# Around W74: reading a binder's interface with a DUF3828 protein

The most distinctive feature of this site is a tryptophan, the only one the binder reaches, standing on a helix with a proline-rich tail close by. The target is a DUF3828 domain-containing protein from Chryseobacterium, and the binder is a 68-residue miniprotein whose two helices are joined by a short loop. Every structure and every binding outcome described here was computed by a model; nothing was measured at the bench.

Target sequence: MVKFLVLLLSWFSFSADISPQEQEVKNSFKKFNQSYQAHKNYRKIPQNILSKDLLFYIDLAQKKENQSAENVKWSDSPTDKPDIIEGDVFSSLYEGFNEYKILSCTIKNNTARLKLELKNTRFKPIIVWNDDCILIKENGIWKVDNFIFGKKDASFKDTHNIFKSFMHFEQPPVK

Starting binder sequence: MLSDEERIRAGLRAWRAVSAFIIEMLMSGALSSEAGREVMKRALDVQEDLRDYIYAAEDRLRRERRRR

Computed backbone of the complex, before any changes:
């Protein structure tokens, strides 16, 4: 009786473990997306879900936007539009995405790459494309670092490229 | 010894030189280190000071011209 029970337990095949790291990466992206969908504004994304490098690019861009705004305000043409980042920085599509599907997750060391199918269902027909999201593990937490833009007509190659390209704009304090 | 007009021109040249430095730091990959990030923040602070320097000279020049 007891031997039969022990043999049954030893005969059970183990299920493949769900990768705890993969689940953590997907959860971090889900948290990012909740904030992203609420505002669609990179300036309002909480600092605790973005990587250190991405936060620094954001800080530089905001300082540059503020610098441009101040220089325009005191110029001979104060109604001119200052330099600002326009469009979505987390999407190939300027208007952003409102639906996502994770196609795959690849983890190497402290870097994760999510292959995404993104949609914007506000268009007729619906626009569908593929971007990748790069996450980096910092102090035990997966943080969103970059989007690699996969849409054929994207103006930039990735999120970092948007912020770096913006730093080439000049608005000197001239009148 | 510089006139206010000369101060404005010198300040603008300096502002543009700092802009070129910022671009060089970005292209070199300096943002991958905390030291490089700190240098970038200081460069932007210098541009804020240069703006104040330029505007002070412009303000004096405009007041001087109105009183003539």
């Amino acid at each position: 009786m007891v031997k039969f029970l022990v043999l049954l337990l030893s005969w059970f095949s183990f299920s493949a473990d769900i990768s705890p790291q993969e689940q953590e990466v997907k959860n971090s992206f889900k948290k990012f997306n909740q904030s992203y969908q609420a505002h669609k504004n990179y300036r309002k994304i909480p600092q605790n879900i973005l990587s250190k490098d991405l936060l620094f690019y954001i800080d530089l861009a905001q300082k540059k936007e503020n610098q441009s705004a101040e220089n325009v305000k005191w110029s001979d043409s104060p109604t001119d539009k200052p330099d600002i980042i326009e469009g979505d920085v987390f999407s190939s599509l300027y208007e952003g995405f409102n639906e996502y599907k994770i196609l795959s997750c690849t983890i190497k060391n402290n870097t994760a790459r999510l292959k995404l199918e993104l949609k914007n269902t506000r268009f007729k027909p619906i626009i569908v494309w593929n971007d990748d999201c790069i996450l980096i593990k910092e102090n035990g937490i997966w943080k969103v670092d970059n989007f690699i833009f996969g849409k054929k007509d994207a103006s930039f190659k990735d999120t970092h490229n948007i912020f770096k390209s913006f730093m080439h704009f000049e608005q000197p304090p001239v009148k | 010894m510089l006139s206010d007009e000369e101060r404005i021109r010198a300040g603008l040249r300096a502002w543009r030189a700092v802009s070129a430095f910022i671009i060089e730091m970005l292209m070199s990959g300096a943002l991958s280190s905390e030291a490089g990030r700190e240098v970038m923040k200081r460069a932007l602070d210098v541009q804020e000071d240069l703006r104040d320097y330029i505007y002070a000279a412009e303000d004096r020049l405009r007041r001087e011209r109105r009183r003539r």

That tryptophan was the target's W74. It shared the site with a helical stretch running from K52 to N71, and with a tail, M167 to K175, that carried F169 and the prolines P172 and P173. In the starting design, helix 1 of the binder lay mostly against the tail, with W15 touching Q67, Q171 and both prolines. Helix 2 ran along the target's helical residues, from R37 near D53 to Y55 against W74. Each mutant below was compared with the running best, which at the outset was this starting design.

## The loop and the D53 corner

We began in the binder's loop with L31Y. L31 was a greasy side chain resting on the target's F56, and the mutation put a larger aromatic ring with a hydroxyl in its place. The mutant was inferior by the score, so the starting design stayed the running best. The model could not settle on a reliable arrangement for Y31, so its new contacts can't be read. One possible reason is bulk, since tyrosine is considerably larger than leucine.

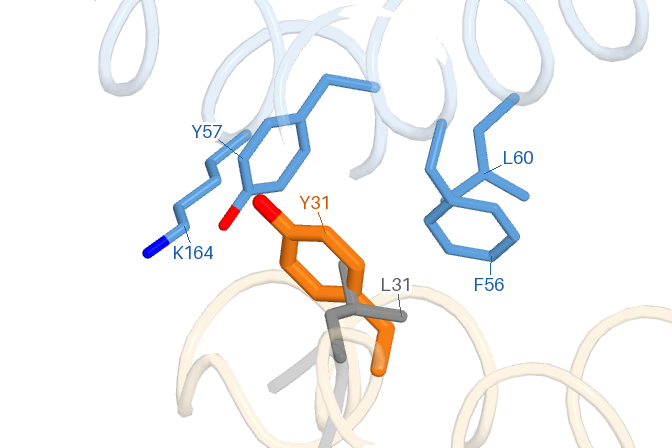
Close-up of L31Y, laid onto the earlier design's pose, with the old side chain in gray, the new one in orange and the target's F56, Y57, L60 and K164 in blue. Here and below, any dashes link polar atoms that lie close in one sampled model; only those that persist from model to model count as bonds in the text.

Next came R37Y, near the start of helix 2. The binder's R37 formed a salt bridge with the target's D53 and also lay against F56 and K52, although K52 carries the same positive charge. The mutation replaced that charged side chain with a neutral aromatic one. It was predicted to be severely harmful, and it was not kept. No dependable placement emerged for Y37, but tyrosine cannot form a salt bridge with D53, and that loss probably mattered.

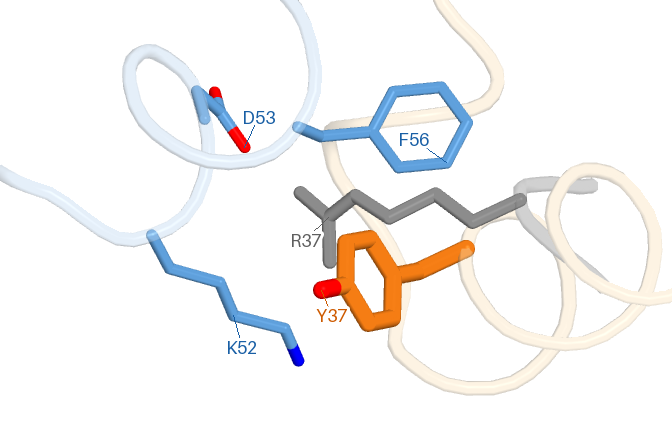
Close-up of R37Y with the target's K52, D53 and F56.

The same position was then tested with R37V. The old contacts were the same: the salt bridge to D53, and packing against F56 and K52. Valine is small, neutral and greasy. Predicted binding was again greatly reduced, and the running best was unchanged. Here too the model gave no trustworthy contacts for the new residue. The two mutants differed in size and aromaticity but shared the loss of positive charge, which fits the idea that D53 needed a charged partner.

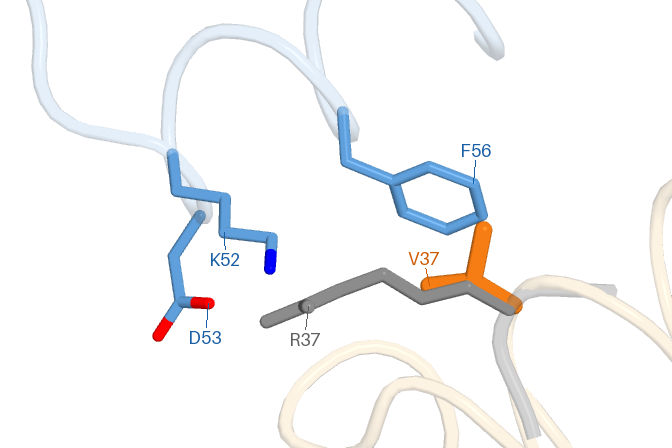
Close-up of R37V, laid onto the earlier design's pose, with the target's K52, D53 and F56.

## The W74 and N71 face

Farther along helix 2, the mutation was Y55K. The binder's Y55 lay against the target's W74 and P173, and lysine exchanged its ring for a flexible, positively charged chain. This mutant was a far poorer predicted binder, and Y55 was retained. The position of K55 was too uncertain to interpret. The likely cost was the aromatic ring, a natural companion for tryptophan and proline.

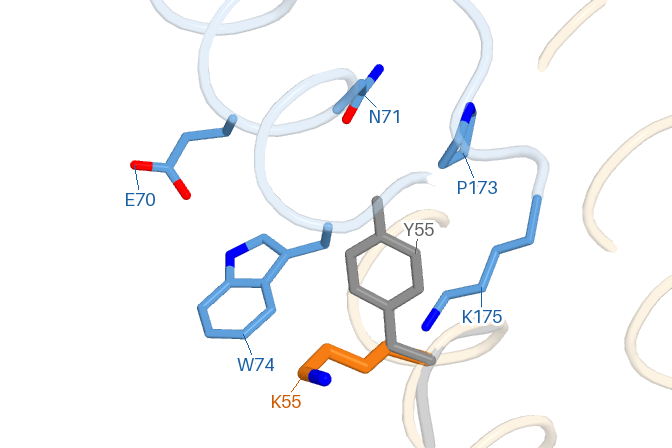
Close-up of Y55K, laid onto the earlier design's pose, with the target's E70, N71, W74, P173 and K175.

One turn back on the same helix, a double mutant carried R51P and R62K. The binder's R51 hydrogen-bonded to the target's N71 and lay along E70 and P173. R62, near the binder's end, merely sat close to K175, which has the same charge. The pair was inferior by a wide margin and was dropped. Neither new residue could be placed with confidence. Proline is known to disrupt helices, so R51P is a plausible culprit, but the two mutations came together and the result cannot be assigned to either one.

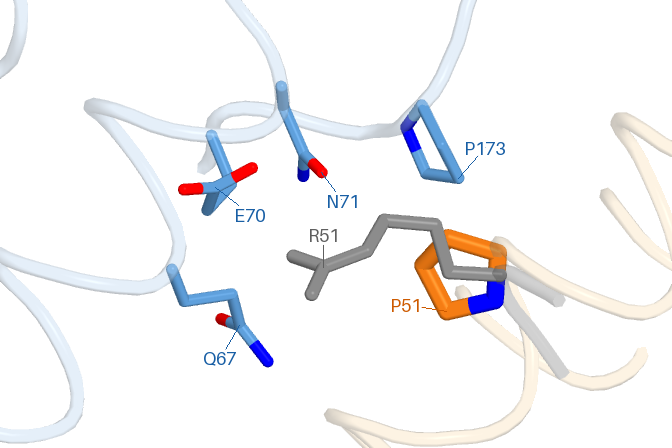
Close-up of R51P, laid onto the earlier design's pose, with the target's Q67, E70, N71 and P173.

R51E then changed position 51 by itself. The residue being replaced was the same arginine, bonded to N71 and resting on E70 and P173, and the mutation reversed its charge. It was predicted to be strongly harmful, so R51 stayed. The model offered no firm contacts for E51. Placing a negative side chain near the target's negative E70, where a positive one had been, would be expected to cost binding.

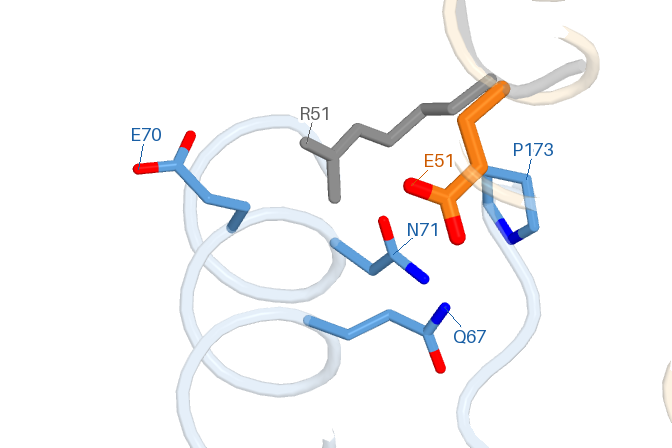
Close-up of R51E, laid onto the earlier design's pose, with the target's Q67, E70, N71 and P173.

## From F56 to the K175 tail

K41L took us back toward the middle of helix 2. The binder's K41 lay against the target's F56, and leucine removed its charge while keeping a side chain that could cover a ring. Predicted binding was essentially unchanged, and the mutation was not carried forward. L41 still touched F56 and also reached K63. The preserved contact with F56 may be why the swap made so little difference.

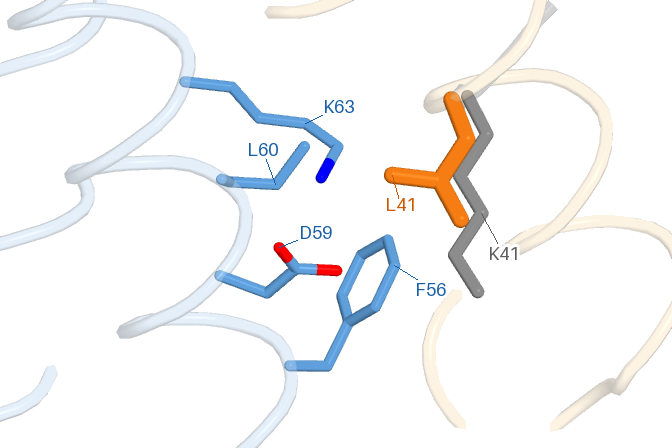
Close-up of K41L with the target's F56, D59, L60 and K63.

Near the far end of helix 2, the mutation was E58A. The binder's E58 made a salt bridge with the target's K175, the last residue of the chain shown, and alanine cut the side chain down to a single methyl group. The mutant was superior by the score and became the running best, so A58 was carried forward. A58 made only slight contact with V174. Elsewhere, R51 gained a hydrogen bond to the backbone of the target's Q67, and R62 no longer sat near K175. The contacts don't fully explain the gain, but they suggest that the salt bridge to K175 was dispensable.

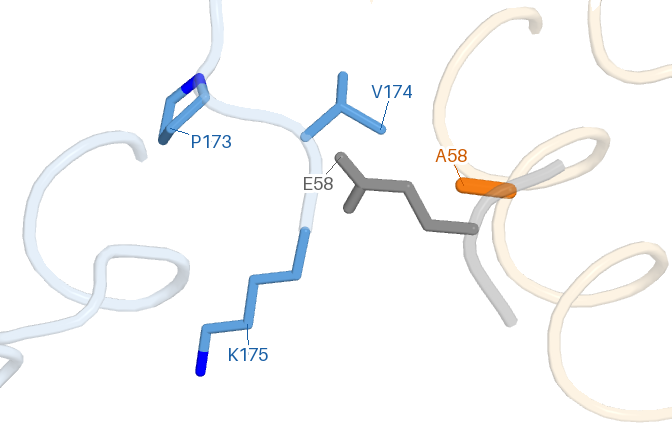
Close-up of E58A with the target's P173, V174 and K175.

## Q67, W74 and N71 with A58 in place

With A58 in the background, Q47E was tried on helix 2. The binder's Q47 hydrogen-bonded to the target's Q67, and glutamate kept nearly the same shape while adding a negative charge. This was a poorer predicted binder, and the running best held. E47 lost the bond to Q67 and lay against F169 instead. On helix 1, W15 gave up its contact with Q67 and its hydrogen bond to the backbone of F169, though it now touched the F169 side chain. A neutral amide probably suited neutral Q67 better than a charged group did.

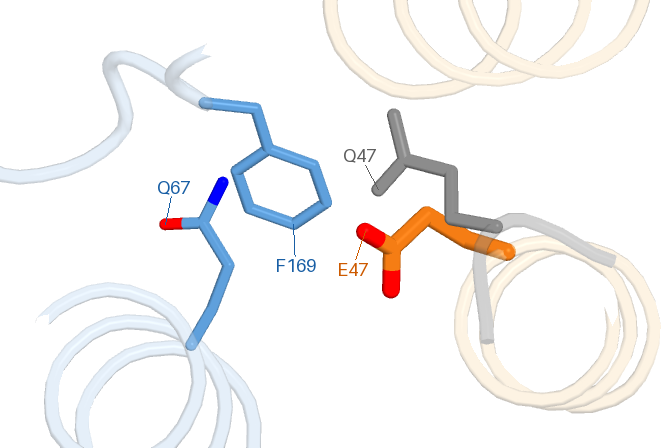
Close-up of Q47E with the target's Q67 and F169.

Y55W returned to the tryptophan. In the running best, the binder's Y55 touched W74 and P172 and hydrogen-bonded to the backbone of P173. The mutation kept an aromatic side chain but made it larger. It was predicted to be harmful, though less so than Y55K had been, and Y55 remained. W55 kept all of those contacts and added E70 and P173. Meanwhile, R51 lost its bond to the backbone of Q67, and S19 lost its bond to the backbone of F169. The larger ring system may have disturbed its surroundings, since its own contacts don't account for the drop.

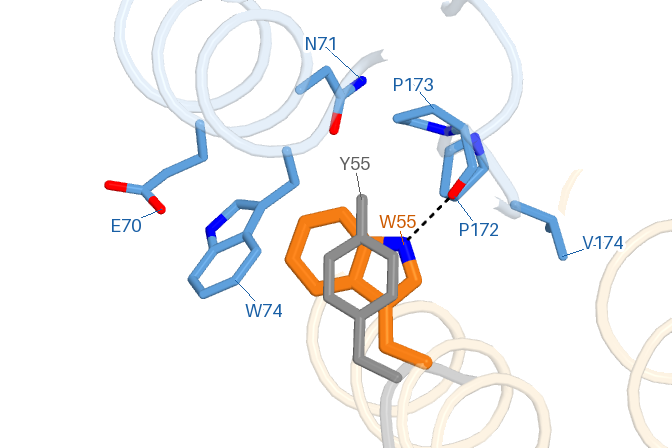
Close-up of Y55W with the target's E70, N71, W74, P172, P173 and V174.

R51T was the next change at position 51. By now the binder's R51 bonded to both the target's N71 and the backbone of Q67, and lay on E70 and P172. Threonine is short and uncharged. Predicted binding was greatly reduced, and the arginine stayed. T51 had no reliable placement. It lacks both the reach and the positive charge of arginine, and either loss could have contributed.

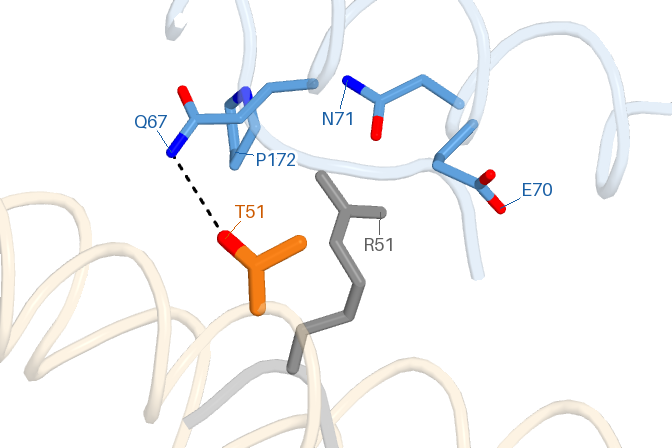
Close-up of R51T with the target's Q67, E70, N71 and P172.

## The loop and the F169 tail

The loop came up again with L31H. The binder's L31 still rested on the target's F56, and histidine brought a ring that is also polar. This mutant was a better predicted binder, and H31 joined A58 in the running best. H31 touched D53, F56 and Y57, and hydrogen-bonded to Y57. Histidine could probably serve both neighbors, offering a flat ring to F56 and a polar group to Y57.

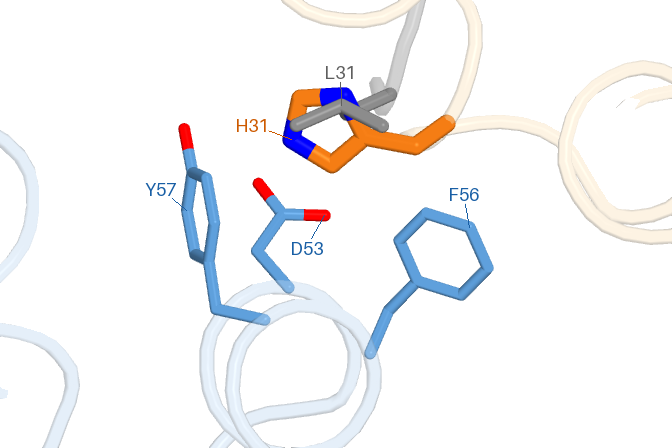
Close-up of L31H with the target's D53, F56 and Y57.

On helix 1, the mutation was S19N. The binder's S19 was a small residue that hydrogen-bonded to the backbone of the target's F169, and asparagine was larger but still polar. It was predicted to be very harmful, and S19 was kept. N19 lay against F169 without the backbone bond. Nearby, W15 lost its contact with Q67 and its bonds to the backbone of F169 and E170. The extra size may have crowded a spot that suited a small side chain.

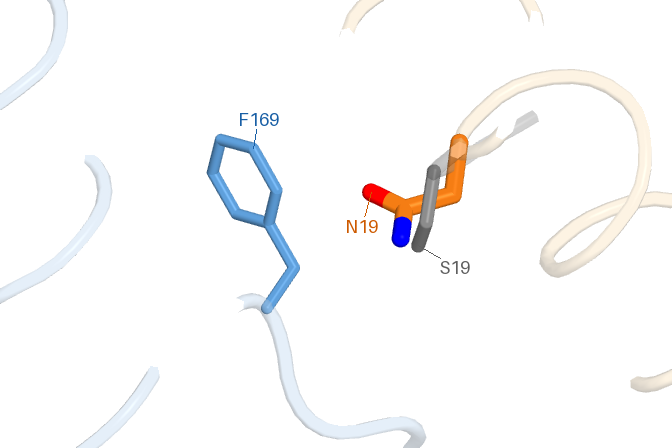
Close-up of S19N with the target's F169.

The next mutant paired I23E on helix 1 with S32K in the loop. The binder's I23 lay against the target's F169, while S32 made only marginal contact with D53. Both mutations introduced charge, negative at 23 and positive at 32. The pair was superior by the score, and both were carried forward. E23 now touched H168 and hydrogen-bonded to it, while K32 was as marginal to D53 as the serine had been. The visible change lay at E23, where a polar group could suit histidine, but the pair was never separated and the credit remains shared.

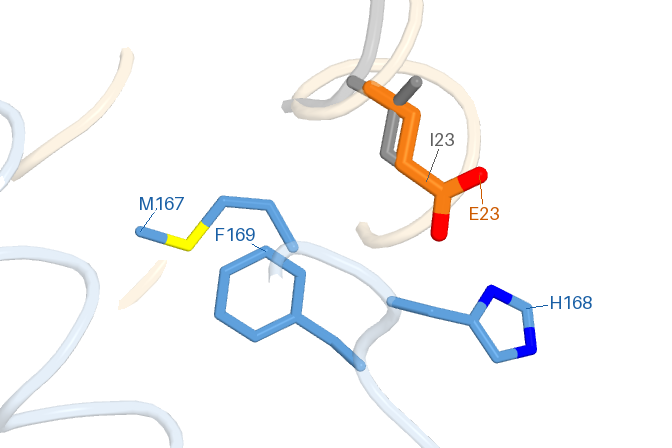
Close-up of I23E with the target's M167, H168 and F169.

H31Y then put tyrosine back into the loop, this time in place of histidine. The binder's H31 touched the target's F56 and Y57, with a hydrogen bond to Y57. The mutant was inferior by the score, and H31 stayed. Y31 kept every one of those contacts, including the bond, and added D53, so the contact pattern doesn't explain the loss. Tyrosine's greater size is one possibility, and it would also fit the earlier result with L31Y.

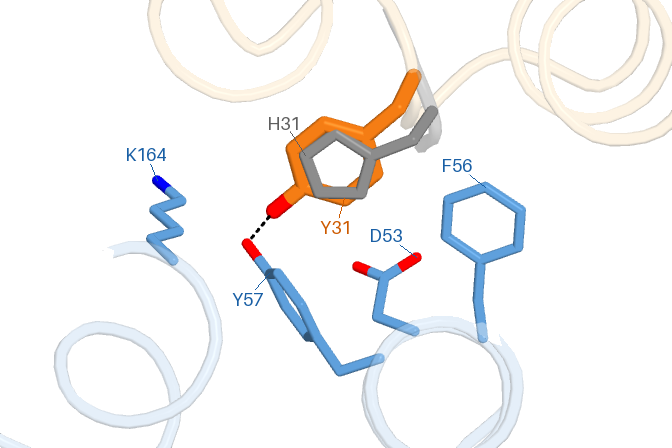
Close-up of H31Y with the target's D53, F56, Y57 and K164.

Another pair combined S19Q on helix 1 with I54V on helix 2. The binder's S19 bonded to the backbone of the target's F169, while I54 only grazed V174. The mutant was a much poorer predicted binder, and neither mutation was kept. Q19 touched F169 and bonded to the backbone of M167 instead, and V54 grazed V174 just as before. W15 lost the same contacts it had lost in S19N. The pair leaves the blame formally undivided, though crowding by a side chain larger than serine would fit both mutants.

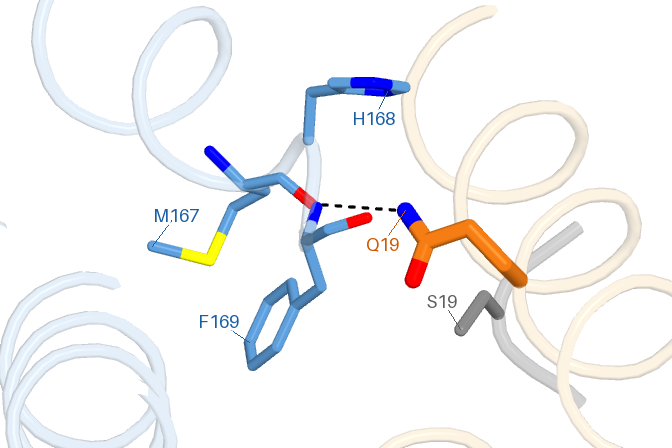
Close-up of S19Q with the target's M167, H168 and F169.

## Positions at the edge

E34D was a subtle change near the start of helix 2. The binder's E34 had no lasting contact with the target, and aspartate shortened it while keeping its charge. The mutation was predicted to be harmless, with no meaningful gain, and the running best was unchanged. D34 formed a salt bridge with the target's K52, while L26 lost its touch on Y57. Opposite charges explain the new bridge, but it brought no clear predicted benefit.

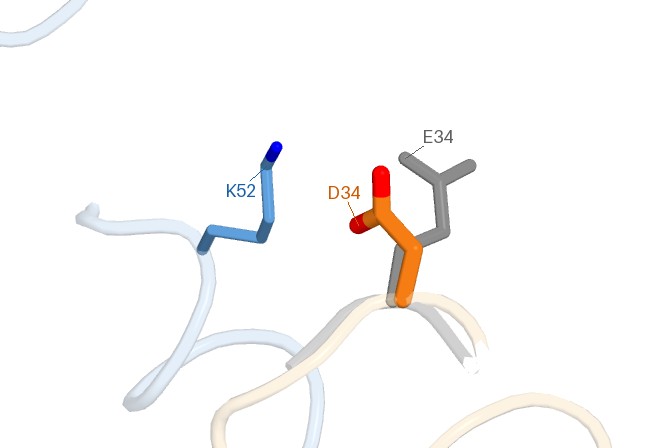
Close-up of E34D with the target's K52.

On helix 1, R13E reversed a charge. The binder's R13 had no steady contact with the target. Predicted binding was about the same, and R13 was retained. E13 made no steady contact either, which probably explains the small effect. There were minor shifts elsewhere: L26 lost its touch on Y57, and R37 no longer sat close to K52.

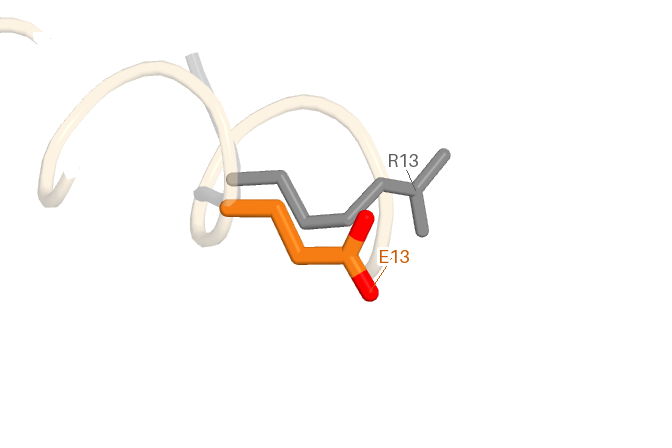
Close-up of R13E, where no target residue was close enough to be drawn.

## What this target wants from a binder

The overall best was the running best that carried E58A, L31H, I23E and S32K, and it was predicted to be far better than the starting design.

Final binder sequence: MLSDEERIRAGLRAWRAVSAFIEEMLMSGAHKSEAGREVMKRALDVQEDLRDYIYAAADRLRRERRRR

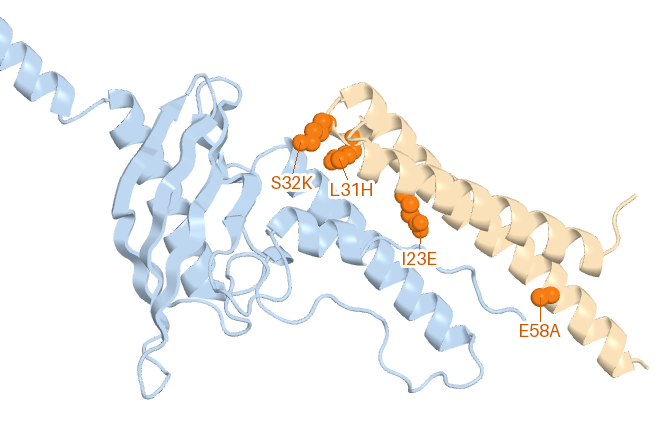
The whole final complex, with the target in pale blue, the binder in pale orange and the side chains that differ from the start shown as orange spheres.

The predictions favored a binder that kept a few anchors on helix 2. Position 37 called for a positive side chain to pair with the target's D53, as both neutral replacements failed badly by the score. Position 51 called for arginine, which served N71, E70 and the backbone of Q67; glutamate and threonine each cost a great deal, and proline did so alongside a second mutation. Position 55 favored tyrosine against W74 and the prolines, with lysine much worse and the larger tryptophan also worse. Position 47 favored neutral glutamine opposite Q67 over charged glutamate.

In the loop, position 31 favored histidine beside F56 and Y57, over both leucine and tyrosine. On helix 1, position 19 favored small, polar serine next to the backbone of F169. Asparagine was strongly disfavored there, and glutamine was too, though only in a pair. Glutamate at 23, facing H168, looked promising, but its benefit was never separated from that of lysine at 32.

Other positions were more forgiving. Position 41 tolerated lysine or leucine over F56, and 13 and 34 tolerated the changes tried. Contact alone was a poor guide: losing a salt bridge to K175 accompanied a predicted gain, while adding one to K52 brought none. W15, L26, M40 and L44 made broad or greasy contacts in the final model, but they were never mutated, so their importance is only suggested.

For a new binder to this site, the predictions favor keeping positive charge near D53 and E70, a tyrosine-sized ring at W74, and a small polar residue beside the F169 backbone. They advise against bulk at positions 19 and 31, and against giving up the arginines at 37 and 51.